# Substitutions in a minibinder against formylmethanofuran dehydrogenase

Target, from bacterial formylmethanofuran dehydrogenase: MKAQEILCHKDFQRCIDFHGHICPGLAIGFQAARILMERLGVEAAPDEELVATVETDACSVDAIQVVAKCTFGKGNLIFLDHGKHAFSLTDRKQGKTVRVCLRPDVLPNRSQHPSLFEKVHKGHATAEEIRLFKQLREERLNNILNADPESLFTIEEIPADIPPLARITESEVCERCGEPTMSNHLREKEGQKVCIPCALKISKGGDNRKRPKSSNHPHPKNKQK

Starting binder, 63 residues: MSLAERLERVYRRLQRSRSRRTRRLAEENLDMARRSAAYATARGEADEVDDDELVFLLSYHDF

Here is the predicted structure of the unmutated complex.
Amino acid sequence: MKAQEILCHKDFQRCIDFHGHICPGLAIGFQAARILMERLGVEAAPDEELVATVETDACSVDAIQVVAKCTFGKGNLIFLDHGKHAFSLTDRKQGKTVRVCLRPDVLPNRSQHPSLFEKVHKGHATAEEIRLFKQLREERLNNILNADPESLFTIEEIPADIPPLARITESEVCERCGEPTMSNHLREKEGQKVCIPCALKISKGGDNRKRPKSSNHPHPKNKQK
Amino acid sequence: MSLAERLERVYRRLQRSRSRRTRRLAEENLDMARRSAAYATARGEADEVDDDELVFLLSYHDF
């Protein structure tokens, strides 16, 4: 598929809408999701039979979630904090995983314009230098979108090794803060069933009722829910 | 409208985005973008920077 065709593709448009803009990382994630699904011979479905594993928390992850419908909330997106630009898709039905890893030559090459990057970052670029830097980024984006996926990634097929689907469990209230909590996340402290934040506060000798947090997307830490 | 005023207008537009990432990137890049606008103005290049380039500066990230 060529860059112009991808830019008009409904799935890539959904990636843009979800992510908020176009960037090379989003394009990399789109190409990764496509080749993963092609190699497994699968289509995205609303069930949890597909499981994605991402080894970084970069922009590419948004494209993986949109294209493969593997999401944090569904519990079929696994994050491994390796810092690697590597992505895997597992089909539970086949018992098969495909893993792709970004090839080093896809990384930004700054050696052709060494002072340009520094000038832009420091706010000392001329109007012509700003325009050139924008053009170089657009060219890199287009090159990623036009690339054969095997030129972007190393690709390997391996047997699936993923945990079973999380068990559905009941919720109870934390006996210290009263907040509804899944039973498997309550801890026994001083004869009480308490949420993890309250348990930490009891260990520190204080009264620490949990407060609602503003949004952060925590890394998936536990797939047994 | 000065380049600085155009930059602030583009920034306010990006801050109305539904995308938290768009709003966060604009906020993180604002100081660099202001320096770039001031630099271009000091060089007499204010008319050579268009609004697409201002959006680019406010949306920039390495990867």
């Amino acid at each position: 598929m060529k860059a112009q065709e991808i830019l008009c593709h409904k799935d890539f448009q959904r990636c843009i809408d979800f992510h908020g803009h176009i960037c090379p990382g989003l394009a990399i994630g789109f190409q990764a999701a496509r080749i993963l699904m092609e190699r497994l011979g699968v289509e995205a479905a609303p069930d949890e039979e597909l499981v994605a594993t991402v080894e970084t928390d970069a922009c590419s992850v948004d494209a993986i979630q949109v294209v493969a419908k593997c999401t944090f909330g569904k519990g079929n997106l696994i994050f491994l904090d390796h810092g690697k630009h590597a992505f895997s898709l597992t089909d539970r039905k086949q018992g098969k995983t495909v893993r792709v890893c970004l090839r080093p030559d896809v990384l930004p090459n700054r050696s052709q314009h060494p002072s340009l990057f520094e000038k832009v970052h420091k706010g000392h670029a001329t109007a012509e230098e700003i325009r050139l830097f924008k053009q170089l980024r657009e060219e890199r984006l287009n090159n990623i979108l036009n690339a054969d996926p095997e030129s972007l990634f190393t690709i390997e097929e391996i047997p699936a090794d993923i945990p079973p689907l999380a068990r559905i469990t009941e919720s109870e209230v934390c006996e210290r803060c009263g907040e509804p909590t899944m039973s498997n996340h309550l801890r026994e402290k001083e004869g009480q069933k308490v949420c993890i934040p309250c348990a930490l506060k009891i260990s520190k000798g204080g009264d620490n009722r949990k407060r609602p947090k503003s949004s952060n997307h925590p890394h998936p830490k536990n797939k047994q829910k | 409208m000065s380049l600085a005023e155009r930059l602030e207008r583009v920034y306010r537009r990006l801050q109305r985005s539904r995308s938290r990432r768009t709003r966060r990137l604009a906020e993180e890049n604002l100081d660099m973008a202001r320096r770039s606008a001031a630099y271009a103005t000091a060089r007499g290049e204010a008319d050579e920077v268009d609004d697409d380039e201002l959006v680019f500066l406010l949306s920039y990230h390495d990867f």

The starting binder's second and third helices lie against the target from His121 to Arg137, where nonpolar Ala127, Ile130 and Phe133 sit among basic side chains. The binder also reaches target His19, His21 and Cys59. All structures and binding effects here are computed, not measured.

## Round 1: R21L + M32Q

In the binder's second helix, Arg21 rests against target His19 and Met32 against target His121. The R21L + M32Q variant is predicted to engage the target less strongly than the starting design. No reliable pose emerges, and neither substitution can be singled out.

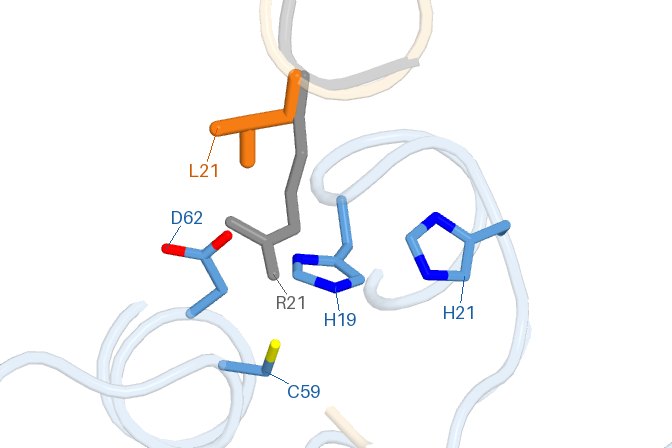
R21L overlaid on the earlier pose near target His19 and Asp62, with the old side chain gray, the new one orange and target residues blue. Here and below, any dashes link polar atoms that lie close in one sampled model; the text counts only contacts that most of the models share.

## Round 2: L57Y

Binder Leu57, in the third helix, contacts target Ile130. Once L57Y is introduced, the predicted interaction weakens sharply. The variant's placement is uncertain; tyrosine may fit this aliphatic contact poorly.

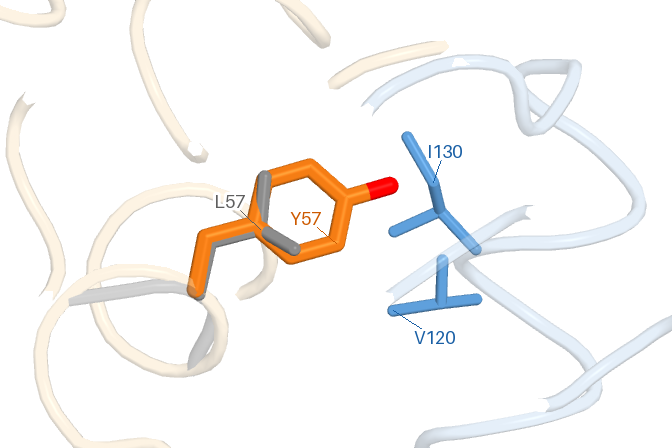
L57Y overlaid on the earlier pose beside target Val120 and Ile130.

## Round 3: Y39I

Binder Tyr39, in the second helix, lies along target His124, Ala125 and Thr126. Judged against the starting design, Y39I confers diminished predicted binding. There is no dependable pose, but isoleucine plausibly covers less of this loop than a broad ring does.

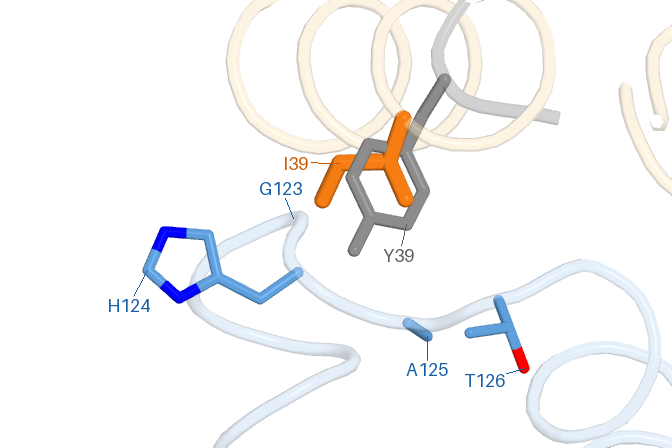
Y39I beside target His124, Ala125 and Thr126.

## Round 4: F63G

The binder's last residue, Phe63, touches target Ile28, His85, Leu107 and Pro108. The F63G variant is predicted to bind more strongly than the starting design and is carried forward. Glycine only grazes target Gly25 and Cys59, while binder Arg21 gains a hydrogen bond to the backbone of target His19. A small, flexible terminus may let the rest settle better.

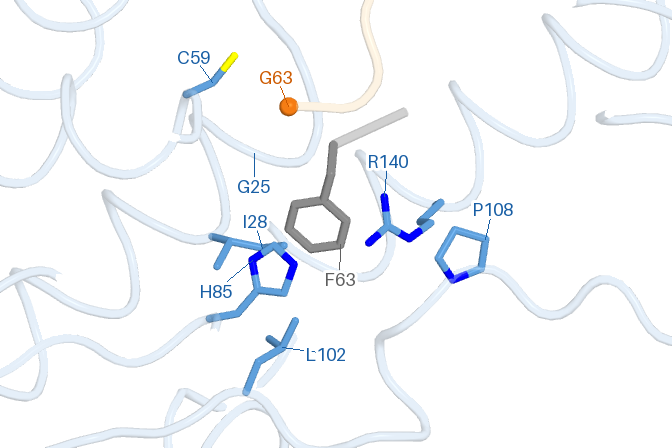
F63G among target Gly25, Ile28, Cys59, His85 and Pro108.

## Round 5: R21F + G63Y

Binder Arg21 hydrogen-bonds to target His19, and binder Gly63 makes little contact. With R21F + G63Y, the modelled interaction weakens. Phenylalanine still touches target His19 without those bonds, and tyrosine meets target His85. Lost bonding, renewed terminal bulk or both could be responsible.

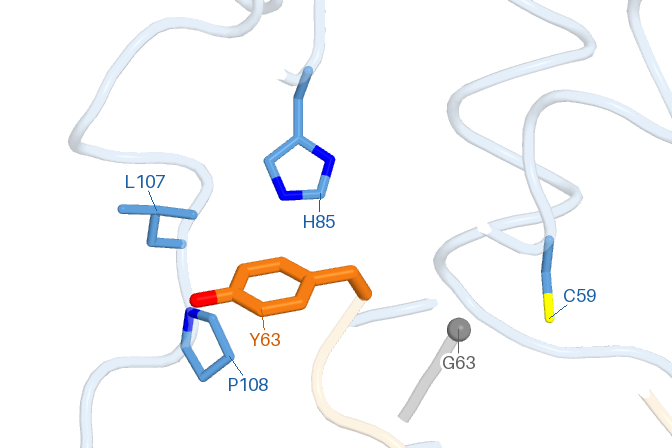
G63Y near target His85, Leu107 and Pro108.

## Round 6: L25Y + Y60F

The binder's second-helix Leu25 brushes target His21, and its tail residue Tyr60 contacts target His121, Phe133 and Arg137. Against the best design so far, L25Y + Y60F confers greatly diminished predicted binding. The new tyrosine leans on target His21, the phenylalanine trades target Arg137 for Phe117, and binder Arg35 loses a hydrogen bond to target His121. Either the added bulk or the missing hydroxyl may disturb the fit.

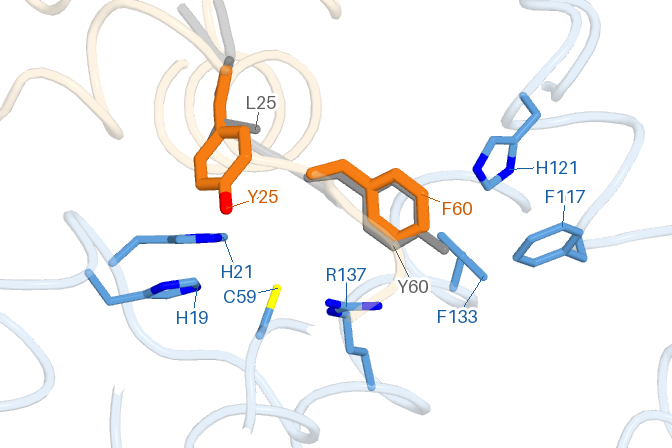
L25Y + Y60F with target His21, Phe117, His121 and Phe133.

## Round 7: A40L

Binder Ala40, in the second helix, has no consistent target contact. The A40L variant is expected to bind about as strongly as the best design so far and is not kept. Leucine reaches target Thr126, Ala127 and Ile130, but losses elsewhere, including binder Glu53's salt bridge to target Arg131, may cancel the gain.

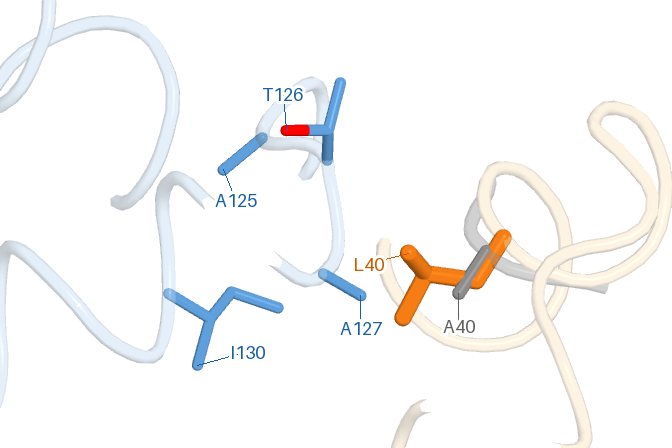
A40L beside target Thr126, Ala127 and Ile130.

## Round 8: R21I + F56V

Binder Arg21 bonds to target His19, while binder Phe56, in the third helix, sits against target Phe133, Lys134 and Arg137. Once R21I + F56V is introduced, the predicted interaction strengthens greatly, and both substitutions join F63G.

The pose shifts. Isoleucine meets target Ala58 and Cys59, suitable partners for a nonpolar side chain, and valine keeps phenylalanine's neighbours. Binder Ser17 gains hydrogen bonds to the backbone of target Phe18 and His19, and binder Arg18 forms a salt bridge with target Asp17. The smaller side chains may permit this repositioning, though this round cannot separate their effects.

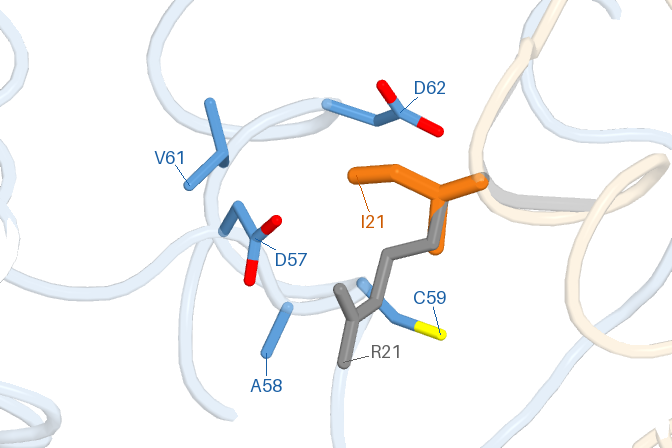
R21I near target Ala58 and Cys59, with the old binder overlaid on the new pose.

## Round 9: S19N

Binder loop residue Ser19 touches target Phe18 and His19 and hydrogen-bonds to target Asp62. Judged against the new best design, S19N confers much poorer predicted binding. Asparagine keeps these contacts and bonds to the backbone of target Phe18 and His19, just where binder Ser17 loses its bonds. The longer side chain may displace its neighbour.

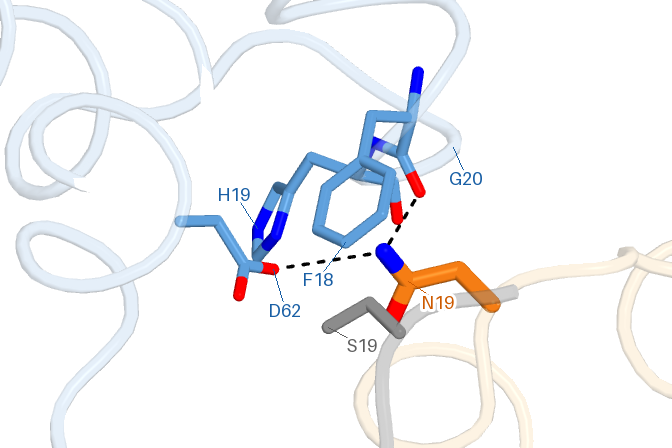
S19N with target Phe18, His19 and Asp62.

## Round 10: E45Y + V55T

The binder's loop residue Glu45 hydrogen-bonds to the backbone of target Ala127, and its third-helix Val55 contacts target His21. The E45Y + V55T variant is predicted to engage far less strongly than the best design so far. Without a trustworthy pose, the cause remains open.

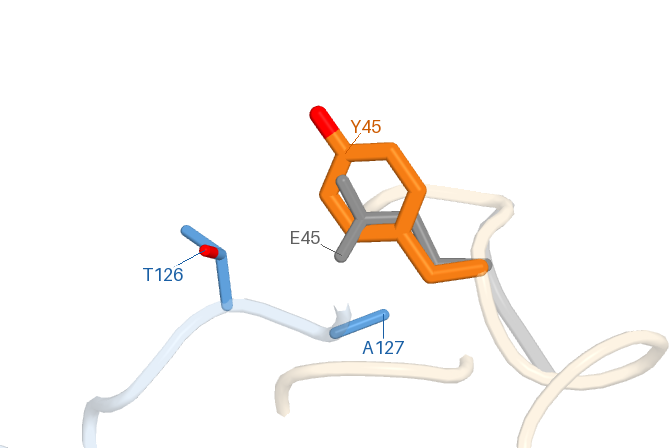
E45Y overlaid on the earlier pose near target Thr126 and Ala127.

## Round 11: T22Y

Binder Thr22, in the second helix, hydrogen-bonds to both backbone and side chain of target His19. With T22Y, the computed interaction weakens markedly. Tyrosine bonds to target His21 instead, and the binder's adjacent loop loses contacts with target Asp17 and Phe18. The ring seems too long to replace threonine's close bonding.

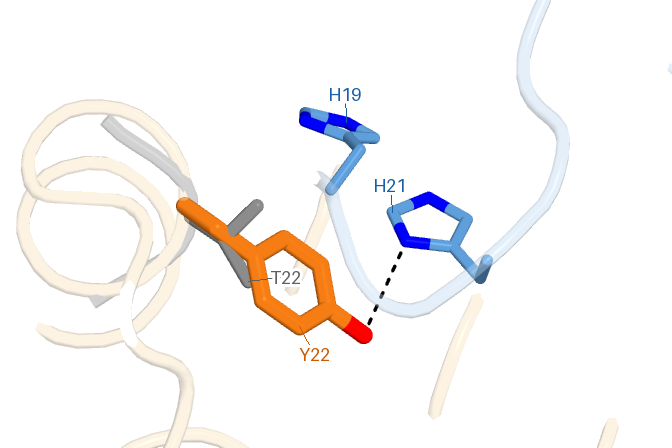
T22Y beside target His19 and His21.

## Round 12: R18P

Binder loop residue Arg18 pairs with target Asp17 and touches target Phe18. Relative to the best design so far, R18P confers essentially no change in predicted binding and is set aside. Proline keeps only the contact with target Phe18, suggesting the salt bridge is dispensable.

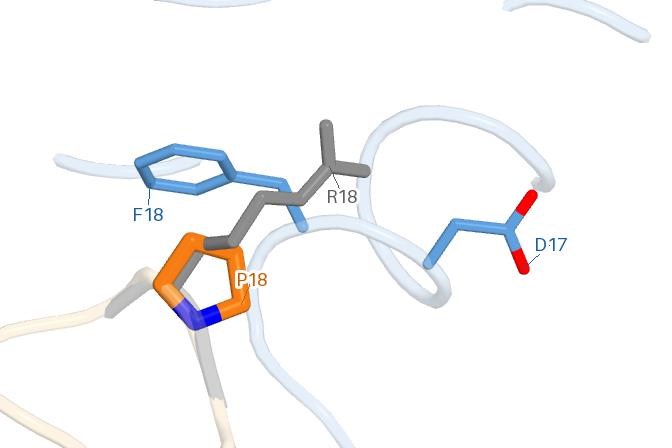
R18P beside target Asp17 and Phe18.

## Round 13: R18K

The same arginine, next to target Asp17 and Phe18, becomes lysine. The R18K variant is predicted to bind about as strongly as the best design so far, and arginine stays. Lysine preserves both contacts, as its similar charge and reach would suggest.

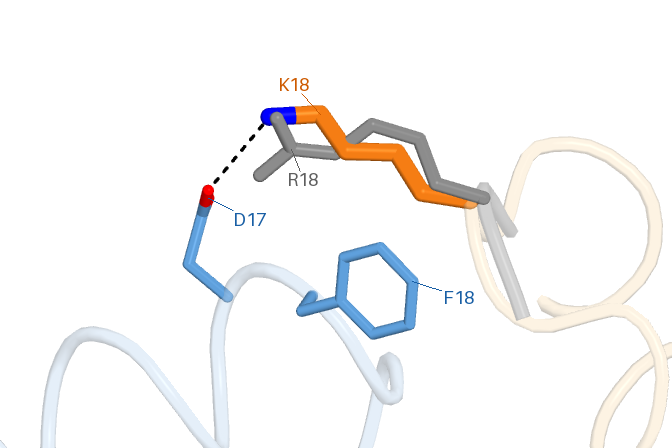
R18K beside target Asp17 and Phe18.

## Round 14: S17H + V49Y

In separate binder loops, Ser17 bonds to the backbone of target Phe18 and His19, and Val49 touches target Ala127. Once S17H + V49Y is introduced, the predicted interaction weakens severely. Histidine rests on target Gly20 without serine's bonds, while tyrosine also reaches target Ile130. The lost bonds may outweigh new salt bridges to target Arg131 and Lys134, although neither substitution is tested alone.

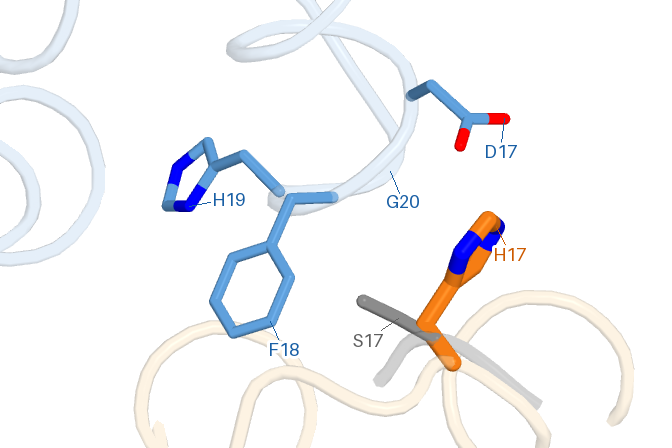
S17H near target Phe18, His19 and Gly20.

## Round 15: S17D + L57P

Binder Ser17 holds the target backbone, and binder Leu57 meets target Ile130. Against the best design so far, S17D + L57P confers far weaker predicted binding. The pose is unresolved. Proline could disrupt the third helix, and aspartate could be repelled by target Asp17.

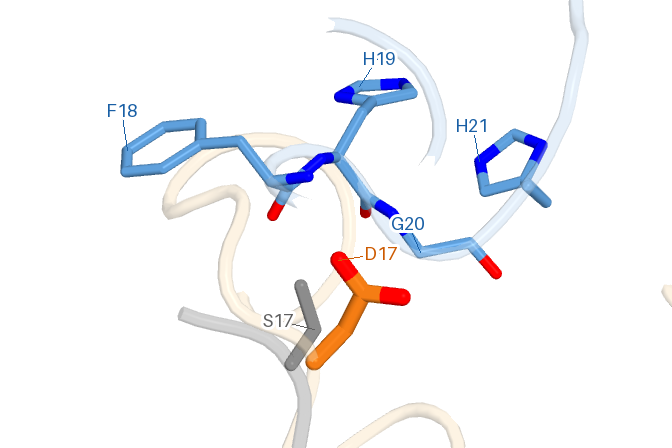
S17D overlaid on the earlier pose near target Phe18 and His19.

## Round 16: V56F

Binder Val56 contacts target Phe133, Lys134 and Arg137; V56F restores the original residue. This variant is predicted to engage far less strongly than the best design so far. Phenylalanine has the same partners, but the pose shifts and binder Ser17 and Arg18 lose the bonds gained in round 8. Valine therefore matters, at least alongside binder Ile21, probably because its size lets that distant loop dock.

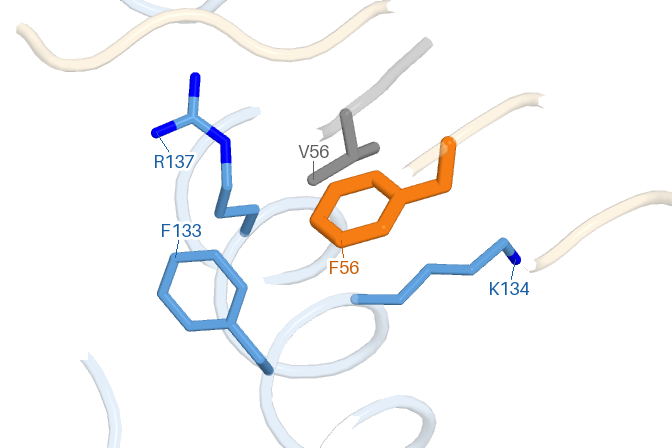
V56F against target Phe133, Lys134 and Arg137.

## Round 17: S36H + L57V

Binder Ser36, in the second helix, skims target Val120 and Gly123, while binder Leu57 contacts target Ile130. With S36H + L57V, the modelled interaction weakens greatly. Histidine adds packing and a bond to the backbone of target Val120, but valine scarcely reaches target Ile130. Crowding by histidine or the loss of leucine's reach could explain this.

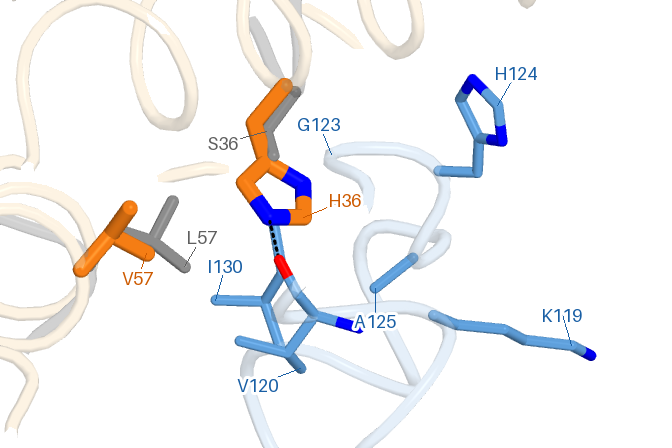
S36H + L57V with target Val120, Gly123, Ala125 and Ile130.

## Round 18: Y39S

Binder Tyr39 still covers target His124, Ala125 and Thr126. Judged against the best design so far, Y39S confers diminished predicted binding. Serine makes only glancing contact with target Gly123. As in round 3, the ring's breadth appears useful.

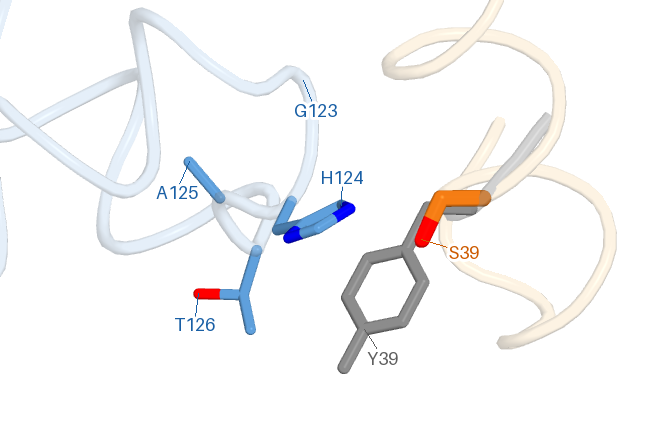
Y39S beside target Gly123, His124, Ala125 and Thr126.

## What the predictions favor

The best design overall comes from round 8 and carries R21I + F56V + F63G: MSLAERLERVYRRLQRSRSRITRRLAEENLDMARRSAAYATARGEADEVDDDELVVLLSYHDG

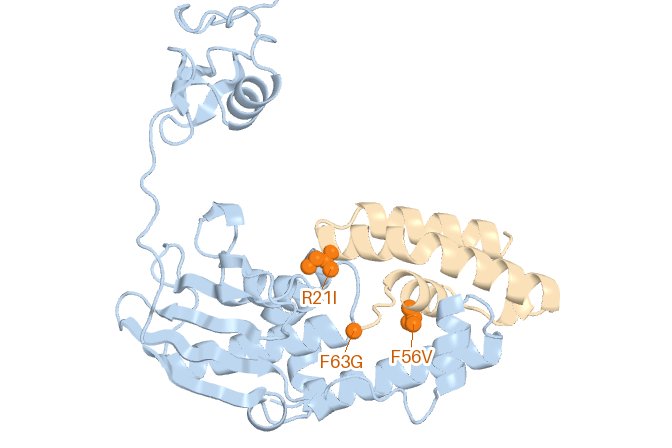
The final complex, with the target pale blue, the binder pale orange and side chains that differ from the start as orange spheres.

The predictions favor small hydroxyl side chains at binder positions 17, 19 and 22, hydrogen-bonding around target Phe18, His19 and Asp62. Every variant with a larger residue there fares far worse, though position 17 changes only in pairs. Binder position 18 tolerates proline or lysine. Nearby, binder Ile21 meets target Ala58 and Cys59, while binder Arg20 and Arg24, never varied, pair with target Asp57.

Across the site, the favored binder keeps a broad ring at 39 against target His124 to Thr126, leucine at 57 against target Ile130, compact valine at 56 and glycine at 63. The predictions argue against phenylalanine at 56 or 63 and tyrosine at 57. Extra local contact is a poor guide here, since a larger side chain often comes with lost bonds elsewhere.